Biochemist: The target is a zinc-binding domain-containing protein: MASSSRRCCENDPNSFCYTCGEYMLKKQRNTITSFVKKAYFWYFGMKLGDQDKYWAPHFTCRSCVEKLRNWTLGKSLSLPFGIPMVWREPQNHVDDCHFCLCKIAGYNNRSKSNIVYPNLKSAMRPVAHCENIPVPTRPEAFDSANISESESDEKDLDFTVKNEVQ

The starting binder is a nanobody, numbered sequentially along its chain: QVQLVESGGGLVRTGGSLRLSCAASGSKLNINVVKWYRQAPGLQREWIATIFPDGRANYASSVEGRFTGSRENEETVYLYLNNLEPEDTAVYYCEVFDKGTFREYWGQGTQVTVSS

Predicted structure:
């Protein structure tokens, strides 16, 4: 494990949702549980990772969690995007750091919808569902599985399926 | 049933180029995230590229600027390897999480060997 010096960014990385990249008030932050990791993986086909990285948020917003949960329950509500926020280590904090470039001072829960977010190499904006990125079909396995959240293991349970050698 | 097959590997001189392909049967690659990995002898598998459904791609710093991922059609994705160096010698794998079966699939790999 290579460790980098923690940079003190203009804004706390955990003020932003891992999934959508948008500003969250502290009370709106949800711990990334095994349920969230599983739903995220099934929805996007991407592992929710980077939780050992200083340059990625470690929380998701309530809105994203609720939309993922509703989707797993067969309700019509889904996320407005089919590709989530994509995080990479910033090249610098002047023009390639989401946490330094976002202007969030002075916004409250009501006005935060007016925040304009940059599209950066280290922080690529979500992409809306479209014909080539449809809302995924809810898997039948969610109907038969206990969807209750479990905090017993932070490992990626979806990745216990067969190794690359097969 | 989903199967992935990598191809296009071979022996090439330093500075040379190759085009790898990842071909799927039983899966629609155009709606799935496709990842490329490589494994050199005695080393751990290394992520090198992710190709998103919208055509955007991310690359590891070791290959950025030299490798380019692209989508060909619903069943095939390419990885163009340019300006190859001996350090690029490895078995290259593609991986997909198939949203139709909710399972991860890997190809068998294709060998790339770069000589001086």
């Amino acid at each position: 494990m290579a460790s980098s010096s923690r940079r003190c960014c203009e804004n706390d990385p955990n003020s932003f949702c891992y999934t959508c990249g948008e500003y969250m008030l502290k009370k709106q932050r949800n711990t990334i549980t095994s349920f969230v990791k599983k739903a995220y993986f099934w929805y996007f086909g991407m592992k929710l990772g980077d939780q050992d990285k200083y340059w990625a948020p470690h929380f998701t917003c309530r809105s994203c969690v609720e939309k993922l949960r509703n989707w797993t329950l067969g309700k019509s509500l889904s996320l407005p995007f089919g590709i989530p926020m994509v995080w990479r280590e910033p090249q610098n904090h002047v023009d390639d750091c989401h946490f330094c470039l976002c202007k969030i001072a002075g916004y409250n829960n009501r006005s935060k919808s007016n925040i304009v977010y940059p599209n950066l190499k280290s922080a690529m904006r979500p992409v809306a569902h479209c014909e080539n990125i449809p809302v995924p079909t809810r898997p039948e396995a969610f109907d038969s599985a206990n969807i209750s959240e479990s905090e017993s293991d932070e490992k990626d349970l979806d990745f216990t399926v067969k190794n690359e050698v097969q | 049933q989903v199967q992935l097959v990598e191809s296009g590997g071979g022996l090439v001189r330093t500075g040379g180029s190759l085009r790898l392909s990842c071909a799927a049967s039983g899966s629609k690659l155009n709606i799935n995230v496709v990842k490329w990995y490589r494994q050199a002898p005695g080393l751990q598998r290394e992520w090198i590229a992710t190709i998103f459904p919208d055509g955007r791609a991310n690359y590891a710093s070791s290959v950025e600027g030299r490798f380019t991922g692209s989508r060909e059609n619903e069943e095939t994705v390419y990885l163009y390897l340019n300006n190859l160096e001996p350090e690029d010698t490895a078995v290259y794998y593609c991986e997909v999480f198939d949203k139709g079966t909710f399972r991860e699939y890997w190809g068998q790999g294709t060998q790339v060997t770069v000589s001086s």

Structural biologist: All structures and binding effects here are computed, and only experiments could confirm them.

Biochemist: In the binder's CDR2, N58 rests against the target's R88, and Y59's backbone hydrogen-bonds to it. Do N58H and Y59L together hurt binding?

Structural biologist: No, predicted binding is essentially unchanged, so we keep the starting design. The pose shifts and H58 also reaches the target's V86 and M124. L59 retains the bond, which needs only its backbone.

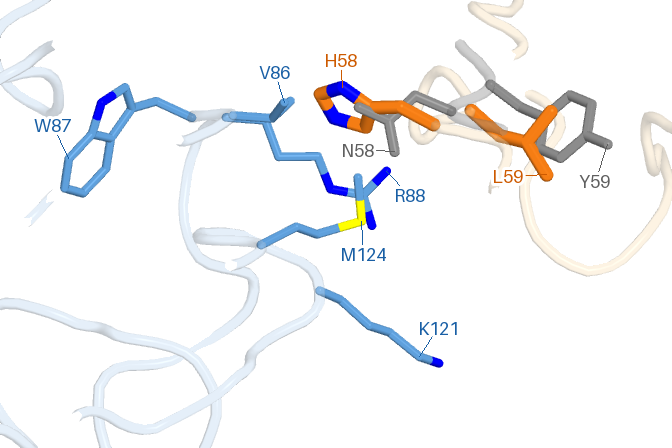
N58H and Y59L near the target's V86, R88 and M124, with old side chains gray, new ones orange and target residues blue. Each close-up shows one of several predicted models, with close polar atoms joined by dashes; a bond that most other predictions lack is treated as absent in the text.

Biochemist: The binder's R56 touches the target's M124 and hydrogen-bonds to R125's backbone, while K99 in CDR3 lies against the target's F44. Which way do R56M and K99L shift affinity?

Structural biologist: Sharply downward, by prediction. No reliable binding arrangement emerges. Both mutations remove a positive charge, and either could be responsible.

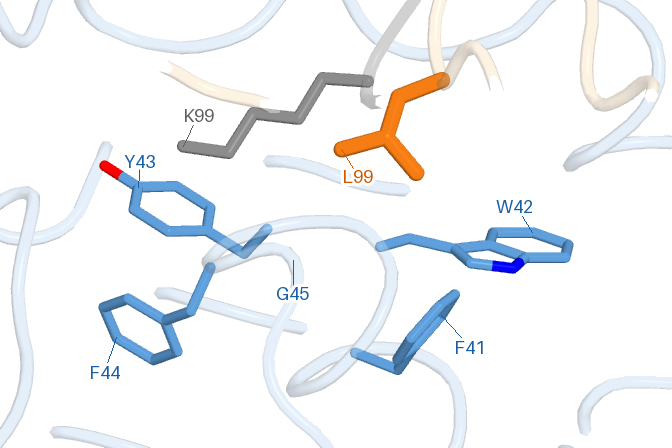
K99L beside the target's Y43, F44 and G45.

Biochemist: Are N58I and K99I, replacing those same contacts with the target's R88 and F44, likely to make the binder stickier?

Structural biologist: No, likely far less sticky, with no dependable pose. Losing K99 is the common thread, though it isn't isolated.

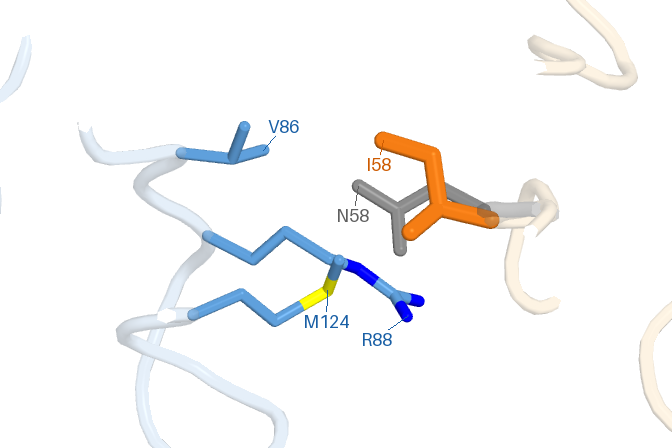
N58I laid onto the earlier pose, near the target's V86, R88 and M124.

Biochemist: N30 in CDR1 only grazes the target's N132. After N30Y, with K99V at the F44 contact, how well does the nanobody bind?

Structural biologist: Much less well, the prediction says, and its placement is again uncertain. Leucine, isoleucine and valine at 99 all accompany large losses, suggesting a need for a long, charged side chain, but each comes with a second mutation.

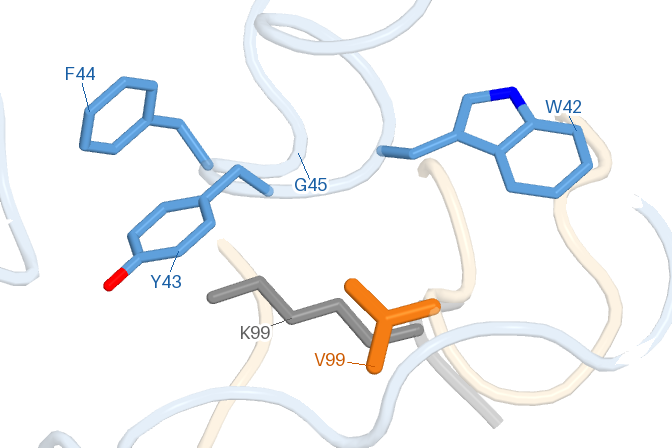
K99V laid onto the earlier pose, near the target's Y43 and F44.

Biochemist: In CDR2, F52 nestles among the target's M46, I83, V86 and M124, and D54 touches I83. After F52V and D54I, is binding more or less avid?

Structural biologist: Predicted to be far less avid, without a convincing pose. Valine may be too small for that hydrophobic patch, although D54I could also contribute.

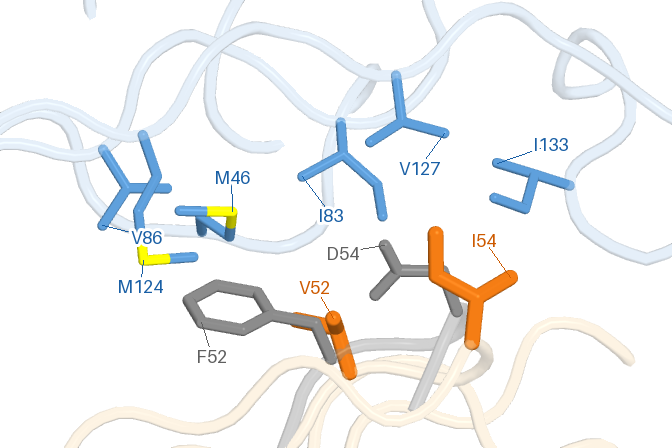
F52V and D54I laid onto the earlier pose, near the target's M46, I83, V86 and M124.

Biochemist: F102 in CDR3 leans on the target's W42 and P139. Does F102V hurt binding?

Structural biologist: Yes, predicted binding weakens. Valine touches both residues, but probably covers their rings less fully.

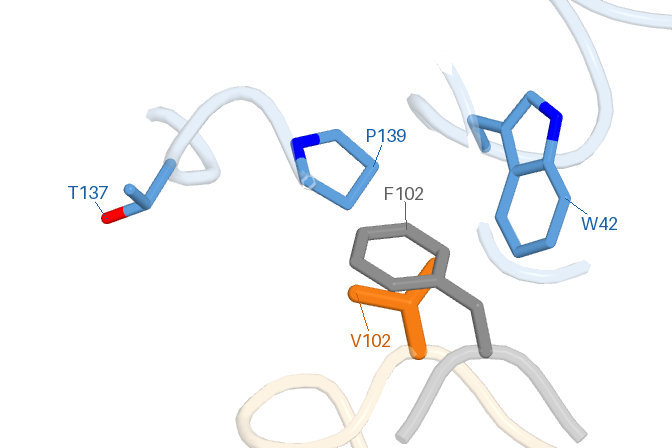
F102V beside the target's W42 and P139.

Biochemist: Which way does F102L, at the same site, move affinity?

Structural biologist: Neither way, in the prediction, so we leave it out. Leucine keeps both contacts, and a shifted pose brings the binder's I31 against the target's P134. Its extra reach over valine may suffice.

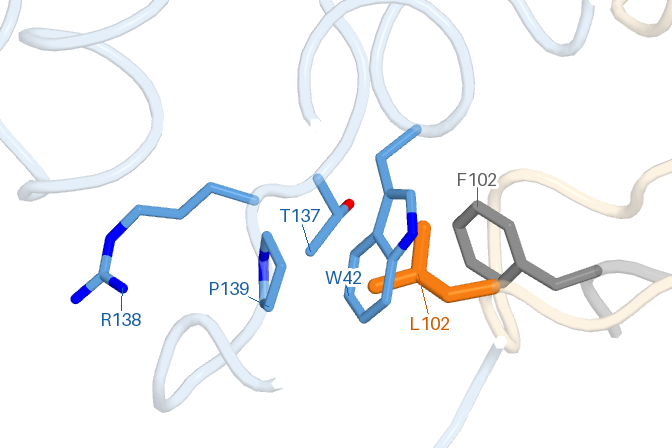
F102L beside the target's W42 and P139.

Biochemist: R56L alone replaces the arginine meeting the target's M124 and R125. Is that likely to be stickier?

Structural biologist: No, likely much less sticky, and no trustworthy pose appears. This isolates R56. Leucine, like methionine earlier, cannot reproduce its hydrogen bond to the target's backbone, which may anchor CDR2.

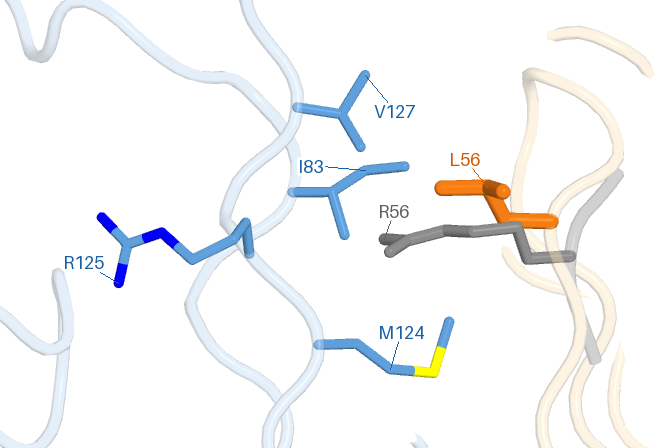
R56L near the target's M124 and R125.

Biochemist: V33 in CDR1 contacts the target's M46. How well does V33I bind?

Structural biologist: About as well as before, by prediction, so V33 stays. Isoleucine still meets M46, and the pose moves the binder's I31 against the target's N132. The added carbon seems merely tolerated.

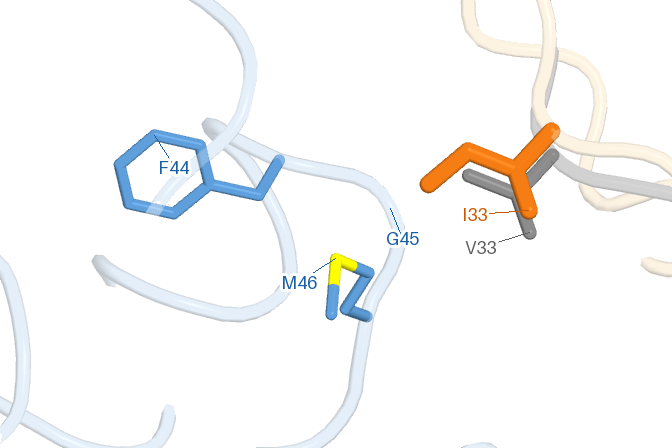
V33I beside the target's M46.

Biochemist: I31 in CDR1 just brushes the target's N132 and P134. After I31T, is binding more or less avid?

Structural biologist: More avid, the model suggests, making this the best design so far. T31 settles against P134, and the shifted pose brings the binder's F102 to the target's W71. A smaller, polar residue may fit this loop more comfortably.

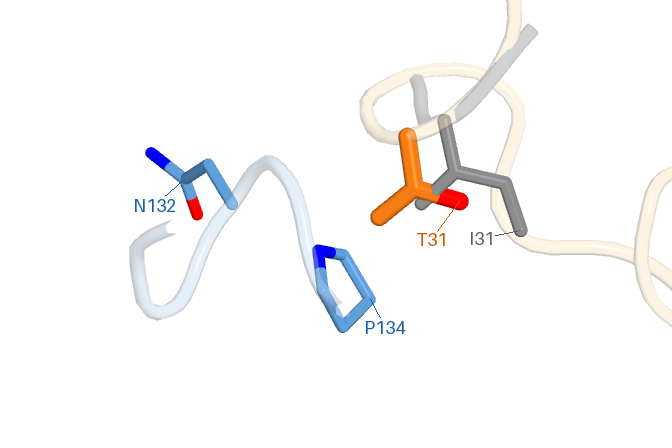
I31T beside the target's N132 and P134.

Biochemist: Now the binder's N58 skims the target's V86, R88 and M124, and K99 rests on P136. Do N58S and K99R hurt?

Structural biologist: No, predicted binding is essentially unchanged, and neither is kept. S58 stays peripheral. R99 touches the target's F44 and hydrogen-bonds to Y43's backbone, but the pose shifts and the binder's F102 loses the target's R138, perhaps offsetting that.

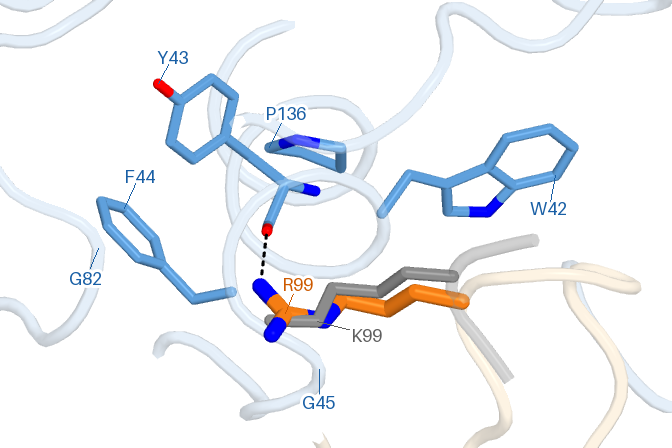
K99R near the target's Y43, F44 and P136.

Biochemist: In CDR3, G100 has no steady contact, while F102 meets the target's W42, W71, T137, R138 and P139. Which way do G100Q and F102H shift affinity?

Structural biologist: Upward; affinity likely rises, and both join the best design so far. Q100 hydrogen-bonds to the target's T137. H102 keeps a ring against W42 and P139 while bonding to T137's backbone. Polar groups seem to suit this loop, though the credit can't be divided here.

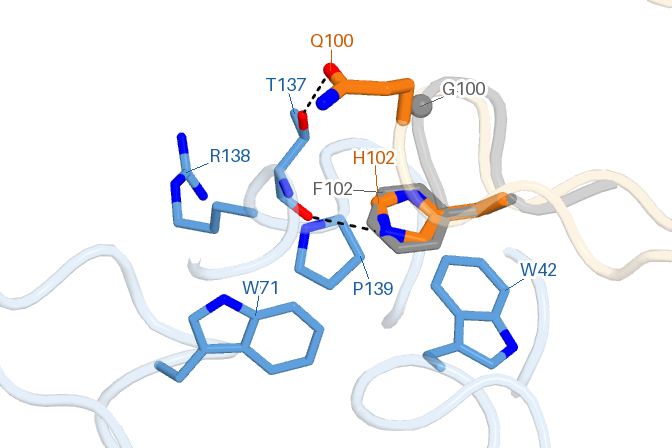
G100Q and F102H near the target's W42, T137 and P139.

Biochemist: In this design, N58 hydrogen-bonds to the target's R88, and K99 touches F44 and pairs backbones with T137. Are N58S and K99R likely to make it stickier?

Structural biologist: Yes, likely stickier, so both carry forward. S58 hardly touches the target. R99 lies along its Y43, F44, G45 and P136, keeps the T137 pairing and bonds to P134's backbone, while the binder's Q100 gains a bond to V135's backbone. This pair was neutral earlier, so the remodelled CDR3 may position arginine better.

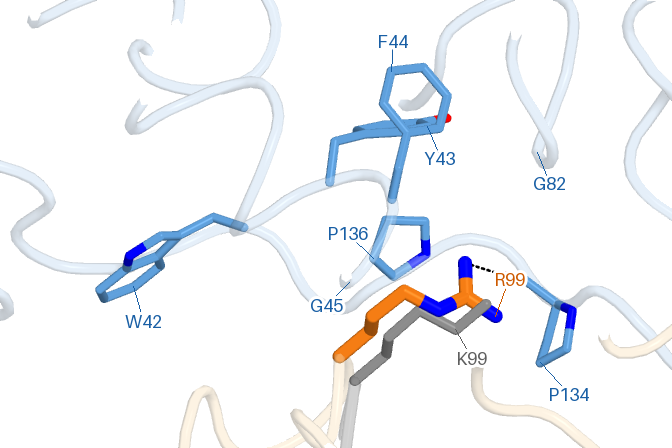
K99R among the target's Y43, F44, G45, P134 and P136.

Biochemist: The binder's T31 touches the target's N132 and P134, and Q100 rests on P136 and hydrogen-bonds to V135 and T137. How well does the T31V, Q100V mutant bind?

Structural biologist: Far less well, by prediction, so we drop it. V31 keeps only P134, and V100 scarcely reaches T137. Losing glutamine's hydrogen bonds is a plausible cause, but threonine's hydroxyl disappears too.

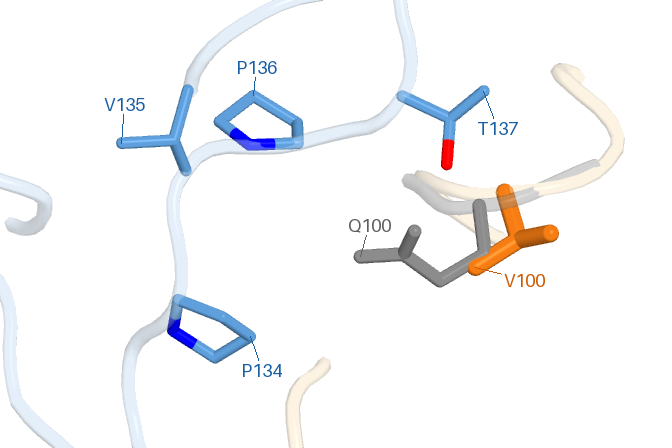
Q100V beside the target's V135, P136 and T137.

Biochemist: H102 contacts the target's W42, T137 and P139. After reverting it with H102F, is binding more or less avid?

Structural biologist: Predicted to be much less avid, so histidine stays. Phenylalanine keeps W42 and P139 but cannot hydrogen-bond to T137. The binder's K35 and R99 also lose bonds to the target's G45 and P134, suggesting that histidine steadies a wider network.

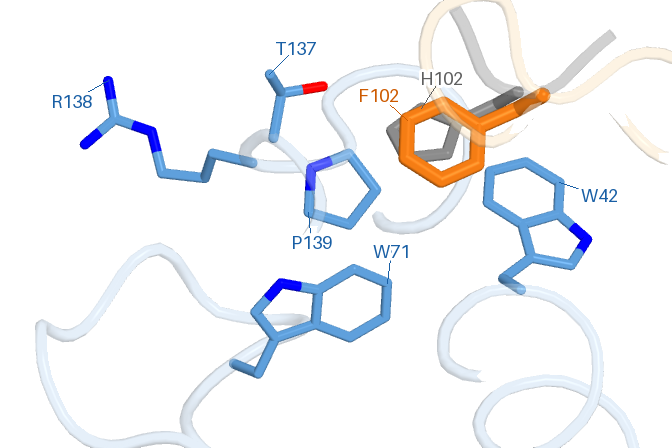
H102F near the target's W42, T137 and P139.

Biochemist: N30 still grazes the target's N132, and F97 in CDR3 sits against its F41, W42 and G45. Do N30D and F97W hurt?

Structural biologist: No, predicted binding is essentially unchanged, and neither is adopted. D30 remains marginal. W97 adds a bond to W42's backbone, but the binder's R99 and Q100 lose theirs to the target's P134 and V135, possibly an even trade.

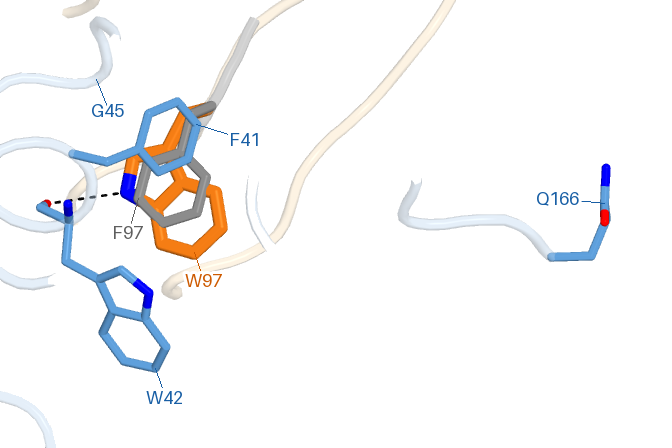
F97W beside the target's F41, W42 and G45.

Biochemist: F52 contacts the target's M46, I83 and V86. Which way does affinity move with F52M plus F97W at the F41, W42 and G45 site?

Structural biologist: Downward; affinity likely drops. M52 keeps those partners and W97 again bonds to W42, but the binder's K35 and R99 lose bonds to the target's G45 and P134. Since F97W was tolerated alongside N30D, I suspect flexible methionine fills the patch less well than a ring.

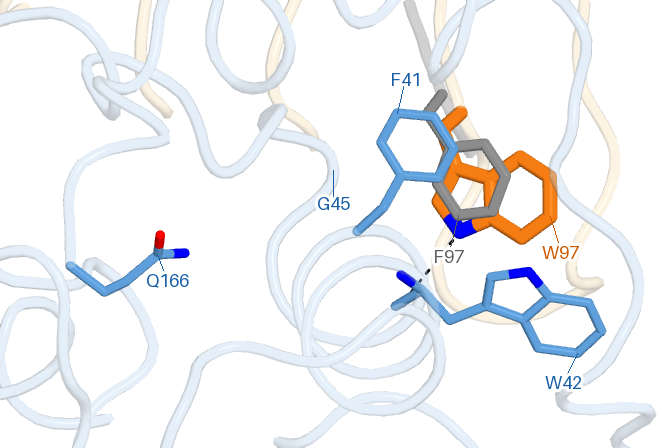
F97W near the target's F41, W42 and G45.

Biochemist: Which design is best overall?

Structural biologist: The one with I31T, N58S, K99R, G100Q and F102H, predicted to bind far better than the start, with a confidently modelled interface: QVQLVESGGGLVRTGGSLRLSCAASGSKLNTNVVKWYRQAPGLQREWIATIFPDGRASYASSVEGRFTGSRENEETVYLYLNNLEPEDTAVYYCEVFDRQTHREYWGQGTQVTVSS

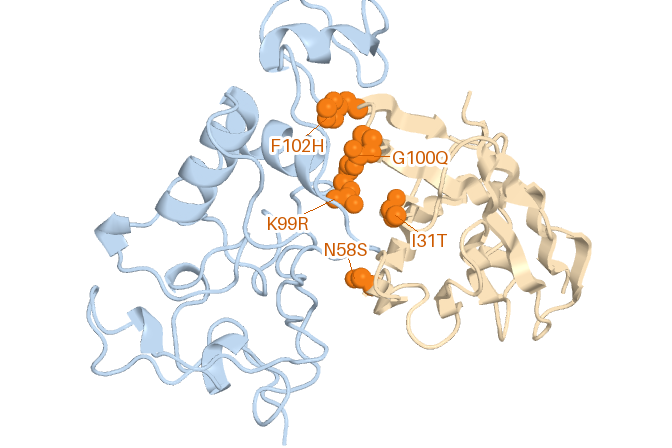
The final complex, with the target pale blue, the binder pale orange and the mutated side chains as orange spheres.

Biochemist: What does this target want from a binder?

Structural biologist: The predictions favor aromatic rings on its hydrophobic patches: the binder's F52 against M46, I83 and V86, and F97 against F41 and W42. They favor polar side chains that reach the target's backbone: R56 to R125, and R99, Q100 and H102 to the loop from P134 to T137. Threonine suits binder position 31, while 33 and 58 seem more permissive.

They argue against hydrophobic replacements for R56 or H102. The same probably holds at 99 and 100, and for shrinking F52, though those warnings rest on paired mutations.